Q: How does an antibody grip a mostly helical surface where greasy side chains lie among charged ones, most of them acidic? That is the problem posed by this site on a TA system toxin of the CbtA family, from Enterobacteriaceae.

The target is: MKNDPVNPVPSGPASVDETDAWQRLLSCLLEQHFGLKLADTPFTDREVIREYIEAGIPLTDAVNFMVDRLGLVRISGTPYHWQEQTSYISAMDILEAMRAMDM

The starting antibody Fv is: VH: EVQLVESGGGLVQPGGSLRLSCAASGFNISSYSIHWVRQAPGKGLEWVAYISPKRDTKSYADSVKGRFTISADTSKNTAYLQMNSLRAEDTAVYYCARDIKFPFGPNILFYWGQGTLVTVSS VL: DIQMTQSPSSLSASVGDRVTITCRASQSETYSFAWYQQKPGKAPKLLIYSTSYLKSGVPSRFSGSRSGTDFTLTISSLQPEDFATYYCQQDNNRPYTFGQGTKVEIK

A: It has to cover nonpolar surface without stranding charges away from water. All structures here are modelled, and the binding effects are predicted from them rather than measured. HC and LC mark the binder's heavy and light chains, each numbered sequentially. Every mutant is made from the template, the best design so far.

Q: True or false: HC Tyr32 to His with LC Ser32 to Tyr weakens predicted binding?

A: False; it barely shifts, and the template stays. Neither the start nor this CDR-H1 and CDR-L1 mutant has a reliable placement on the target, so their contacts cannot be compared.

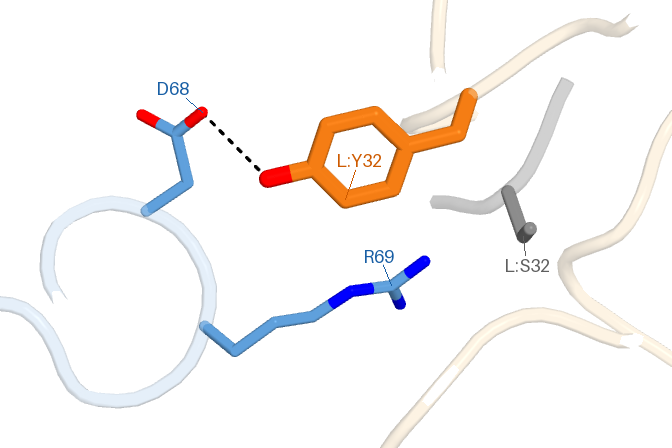
LC Ser32 to Tyr with target Asp68 and Arg69, showing the old side chain in gray, the new in orange and target residues in blue. Only one of the repeated predictions is pictured each time, with dashes for its possible hydrogen bonds; the text counts only contacts that most of the models share.

Q: Is HC Phe110 to Ile with LC Tyr53 to Glu predicted to be deleterious?

A: Yes, deleterious. CDR-H3 and CDR-L2 each lose an aromatic ring, and a negative charge is added against an acidic site. Either could hurt, but the docking is too uncertain to say.

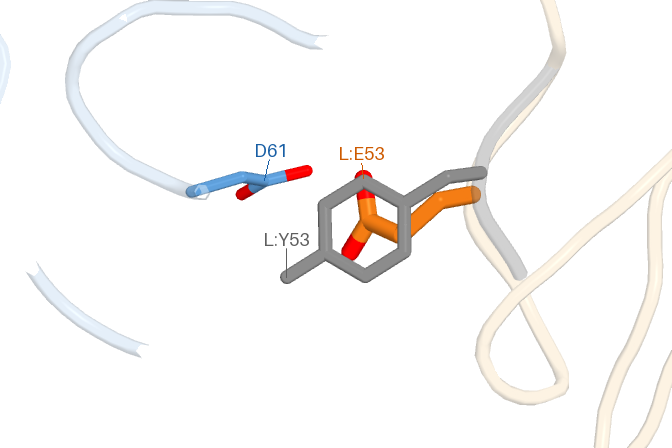
LC Tyr53 to Glu with target Asp61, the old binder overlaid on the new pose.

Q: Is HC Ile100 to Tyr with HC Phe104 to Thr a predicted improvement?

A: No, it's a step backward. One CDR-H3 side chain grows while another becomes small and polar. With no dependable pose, the cause stays open.

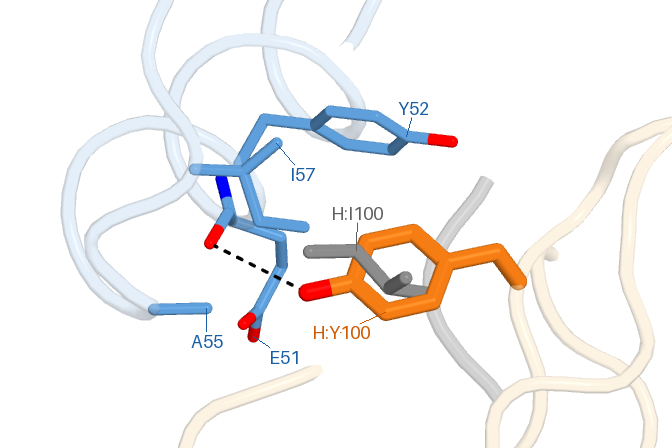
HC Ile100 to Tyr with target Glu51, Tyr52, Ala55 and Ile57, the old binder overlaid on the new pose.

Q: Does HC Arg98 to Tyr with HC Phe104 to Leu leave binding unchanged?

A: No, computed binding goes down. CDR-H3 gives up a positive charge that might suit this acidic surface, and leucine offers less area than phenylalanine, though no trustworthy contacts support either explanation.

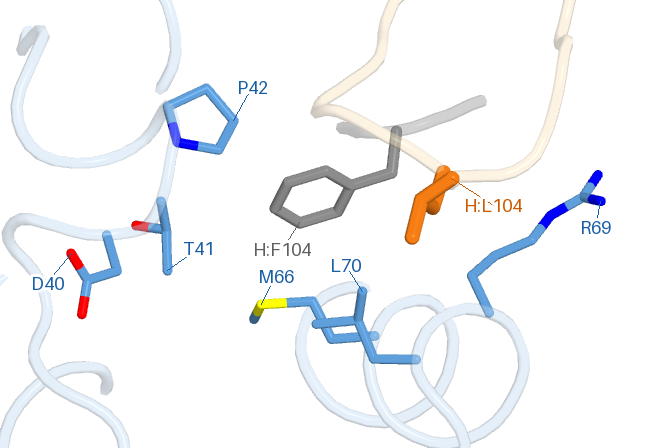
HC Phe104 to Leu with target Pro42, Met66, Arg69 and Leu70.

Q: Up, down or flat: binding after HC Phe102 to Arg and HC Phe110 to Val?

A: Down, in the prediction. The placement remains unsettled, but adding positive charge while stripping rings from CDR-H3 looks like a poor trade.

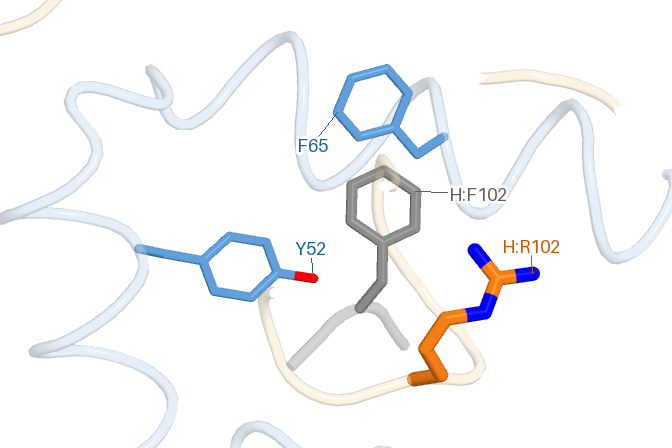
HC Phe102 to Arg with target Tyr52 and Phe65.

Q: Does HC Arg98 to Val with HC Phe104 to Val retain, exceed or fall short of the template's predicted binding?

A: It falls short, again without a clear pose. Both mutants that replace this pair lose ground, suggesting that at least one of the original side chains matters.

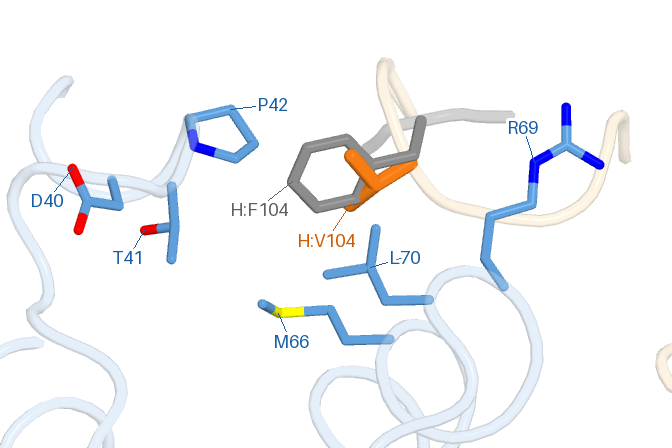
HC Phe104 to Val with target Pro42, Met66, Arg69 and Leu70.

Q: True or false: HC Arg98 to Tyr with LC Ser32 to Asn makes a weaker binder?

A: False; expected binding hardly moves, and the start remains the template. Neither new side chain holds a consistent target contact. HC Phe104 is kept this time, hinting that its loss mattered earlier, although the LC edit clouds the comparison.

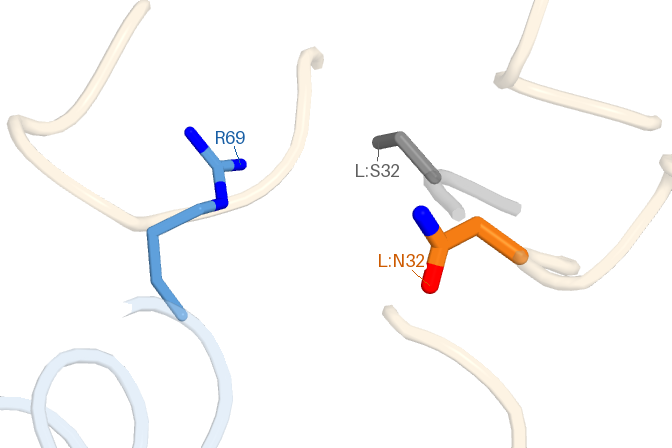
LC Ser32 to Asn with target Arg69.

Q: Is HC Phe102 to Ile with LC Ser32 to Asp deleterious?

A: No, it is predicted to be highly advantageous, and becomes the template. The binder now has a well-defined pose. HC Ile102 rests against target Glu51, Tyr52 and Ile57, while LC Asp32 forms a salt bridge with target Arg69. Aspartate supplies a complementary charge that serine, tyrosine and asparagine lack, but the smaller isoleucine may also fit better, so the credit cannot be divided.

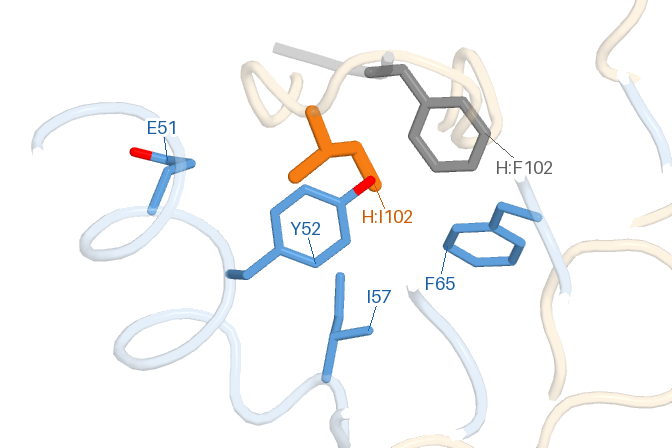
HC Phe102 to Ile with target Glu51, Tyr52, Ile57 and Phe65.

Q: Is HC Asn28 to Thr with LC Ser52 to Arg an improvement over that template?

A: No, it's a predicted step backward. HC position 28, in CDR-H1, has no lasting target contact before or after. In CDR-L2, LC Arg52 gains a salt bridge to target Asp68 where serine had no stable partner. These contacts don't explain the decline.

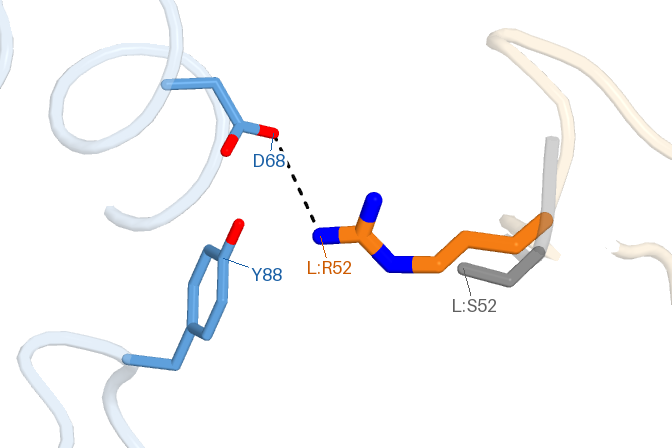
LC Ser52 to Arg with target Asp68 and Tyr88.

Q: Does HC Pro106 to Gly with LC Thr30 to Asp leave binding unchanged?

A: No, modelled binding goes up, and both edits carry forward. CDR-H3 loses the proline's contact with target Phe65, while LC position 30, previously unengaged, forms a salt bridge from CDR-L1 to target Arg69.

The pose also shifts. HC Ile100 settles against target Tyr52 and Ile57, and HC Lys101 gains a backbone hydrogen bond to that tyrosine. Meanwhile HC Tyr32 loses its hydrogen bond to target Glu51, HC Ile102 leaves target Tyr52, and HC Pro103 leaves target Val48. The added charge, glycine's flexibility or both could be responsible.

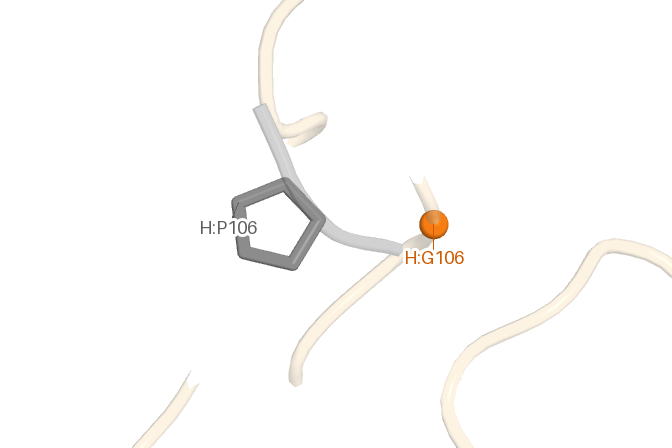
HC Pro106 to Gly, the old binder overlaid on the new pose, with no target residue near enough to draw.

Q: Up, down or flat: predicted binding after HC Gly105 to Gln and LC Tyr49 to Ile?

A: Far down. The framework residue LC Tyr49 hydrogen-bonds to target Asp61 and lies against Phe65; isoleucine, lacking hydroxyl and ring, meets target Ala55 instead. In CDR-H3, HC Gln105 presses on target Arg69, which glycine only grazes.

As the binder moves, LC Tyr53 picks up a hydrogen bond to target Asp61, but HC Tyr32, Ile100 and Pro103 lose their packing against target Glu51, Ile57 and Tyr52, respectively. Either the missing tyrosine or the added loop bulk could disturb the fit.

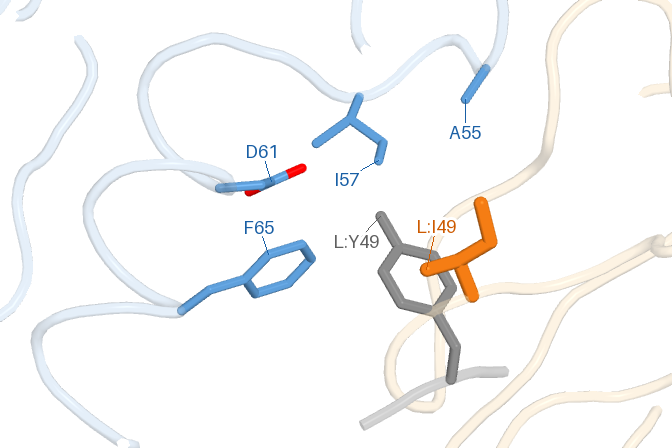
LC Tyr49 to Ile with target Ala55, Ile57, Asp61 and Phe65.

Q: Does HC Pro103 to Thr with LC Tyr31 to Leu retain, exceed or fall short of the template's binding?

A: It is predicted to fall far short, and the pose becomes unreliable. In the template, HC Pro103 nestles among target Pro42, Phe43, Tyr52, Phe65 and Met66, whereas LC Tyr31 just brushes target Arg69. Replacing a rigid ring with a polar side chain in that hydrophobic patch is the likelier cause, though it isn't tested alone.

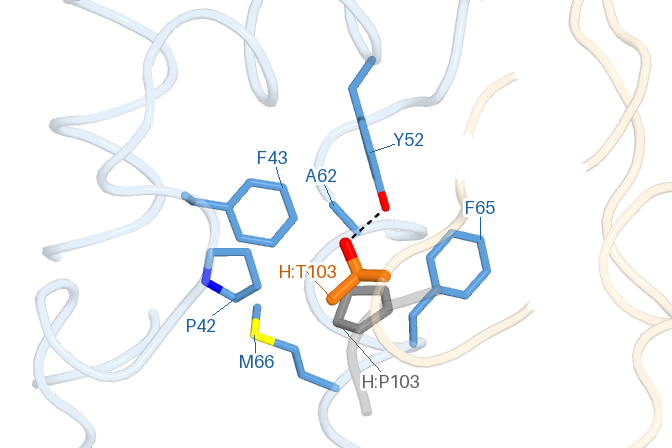
HC Pro103 to Thr with target Pro42, Phe43, Tyr52, Phe65 and Met66.

Q: True or false: HC Ser31 to Lys with HC Tyr32 to His weakens binding?

A: False, predicted binding strengthens, and this becomes the template. HC His32 keeps tyrosine's packing against target Glu51 and adds a hydrogen bond to it. HC Lys31 skims target Glu47, where serine had no regular contact, perhaps adding charge attraction. The earlier mutant with this histidine shows no gain, but it has a different partner edit and no settled pose.

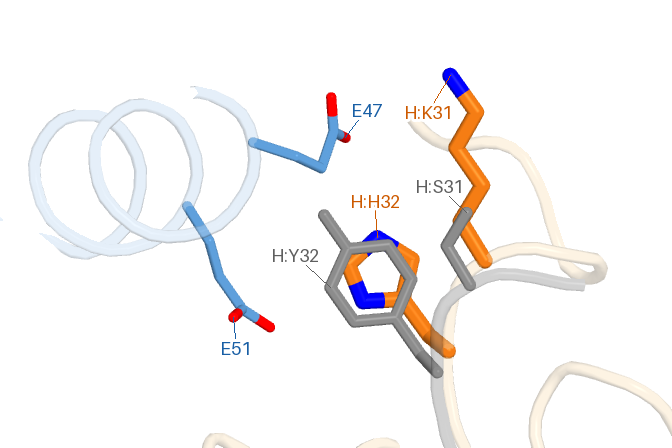
HC Tyr32 to His and HC Ser31 to Lys with target Glu47 and Glu51.

Q: Is HC Thr57 to Ser with LC Ser52 to Arg deleterious?

A: No, it is computed to be neutral, and isn't kept. HC position 57, in CDR-H2, stays unengaged. Unlike serine, LC Arg52 forms a salt bridge to target Asp68 and both packs against and hydrogen-bonds to target Tyr88. The cost of dehydrating and immobilizing arginine may offset its contacts in both mutants that carry it.

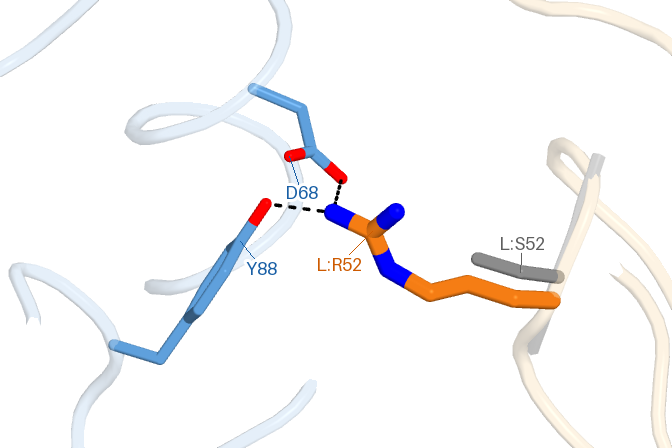
LC Ser52 to Arg with target Asp68 and Tyr88.

Q: Is HC Tyr111 to Gly with LC Ser56 to Thr an improvement?

A: No, it's a large step backward in the prediction. LC Thr56 turns a glancing CDR-L2 contact with target Gly56 into a hydrogen bond to its backbone. HC Tyr111's light touch on target Glu54 and Ala55 disappears, as does the salt bridge between HC Arg98 and target Glu51. The tyrosine may therefore brace CDR-H3 in a way glycine cannot.

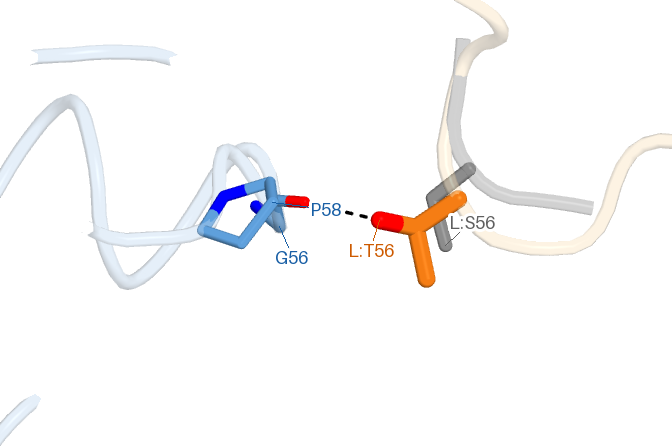
LC Ser56 to Thr with target Gly56 and Pro58.

Q: Does HC Asn28 to Thr with LC Arg94 to Phe leave predicted binding unchanged?

A: Yes, essentially unchanged, and the template stays. These CDR-H1 and CDR-L3 positions make no persistent target contact with either the old or the new side chains.

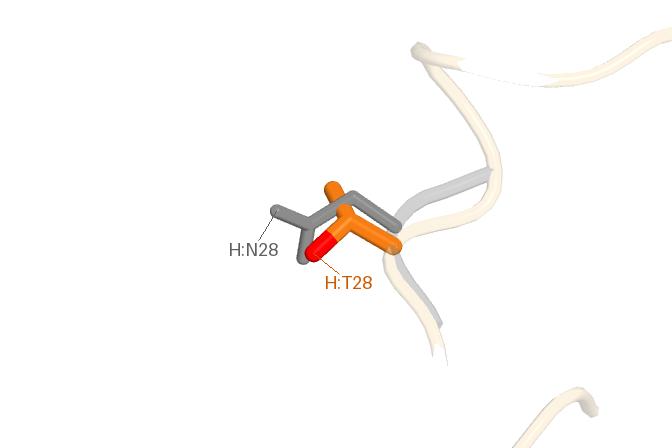
HC Asn28 to Thr, with no target residue near enough to draw.

Q: Up, down or flat: binding after HC Gly105 to Lys and LC Tyr53 to Phe?

A: Sharply down, as modelled. LC Phe53 still lies against target Asp61, Asn64 and Phe65 and adds Tyr88, while LC Tyr49 gains contact with target Ile57. But without the hydroxyl, the hydrogen bonds to target Asp68 and the Asn64 backbone are gone. HC Lys105 also puts a positive charge against target Arg69, which glycine scarcely reaches. Lost hydrogen bonds, crowding and repulsion are all plausible causes.

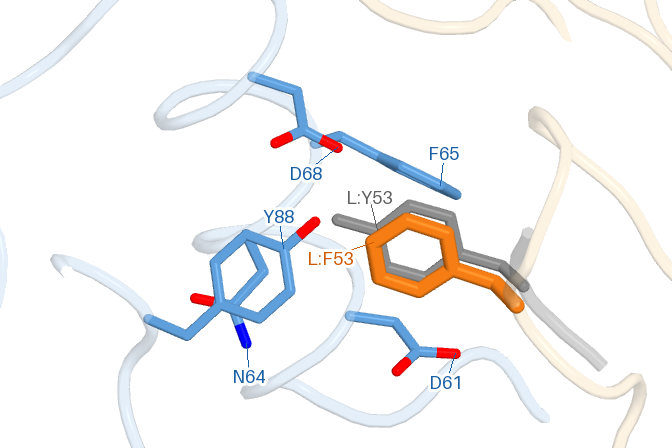
LC Tyr53 to Phe with target Asp61, Asn64, Phe65, Asp68 and Tyr88.

Q: Which design comes out best overall?

A: The one carrying HC Lys31, His32, Ile102 and Gly106 with LC Asp30 and Asp32. Its predicted binding is far better than the start's, and its interface is modelled with confidence.

Its sequence is: VH: EVQLVESGGGLVQPGGSLRLSCAASGFNISKHSIHWVRQAPGKGLEWVAYISPKRDTKSYADSVKGRFTISADTSKNTAYLQMNSLRAEDTAVYYCARDIKIPFGGNILFYWGQGTLVTVSS VL: DIQMTQSPSSLSASVGDRVTITCRASQSEDYDFAWYQQKPGKAPKLLIYSTSYLKSGVPSRFSGSRSGTDFTLTISSLQPEDFATYYCQQDNNRPYTFGQGTKVEIK

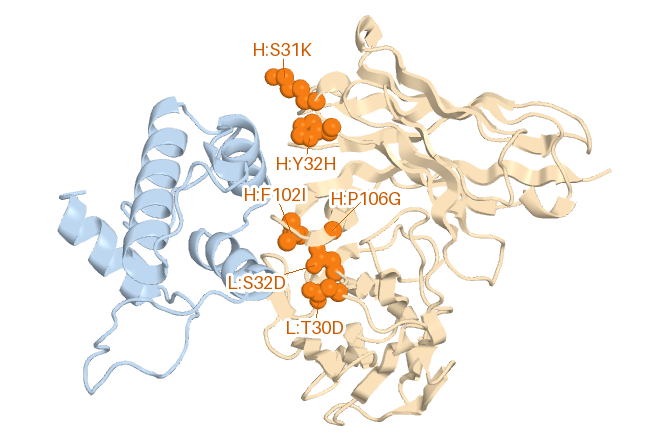
The whole final complex, with the target pale blue, the binder pale orange and side chains that differ from the start as orange spheres.

Q: So what does this target want from a binder?

A: The predictions favor a hydrophobic CDR-H3 core. HC Pro103 sits in the patch around target Phe43, Tyr52 and Phe65, and HC Phe104 covers target Pro42, Met66, Arg69 and Leu70. HC Ile100 meets target Tyr52 and Ile57, HC Ile102 meets Phe65, and HC Phe110 meets Ala55 and Ile57.

Around that core they favor matched polar groups: HC Arg98 and His32 for target Glu51, a backbone hydrogen bond between HC Lys101 and target Tyr52, and an acidic CDR-L1 for target Arg69, with LC Asp32 holding the salt bridge in the final model. LC Tyr49 and Tyr53 offer rings to target Phe65 and hydrogen bonds to target Asp61 and Asp68, respectively.

Because the edits come in pairs, single-residue lessons remain inferences. Still, the predictions argue against replacing HC Pro103, Phe104 or Phe110, enlarging HC Gly105, or removing those LC tyrosines or HC Tyr111. They also show no reward for an extra salt bridge from LC position 52.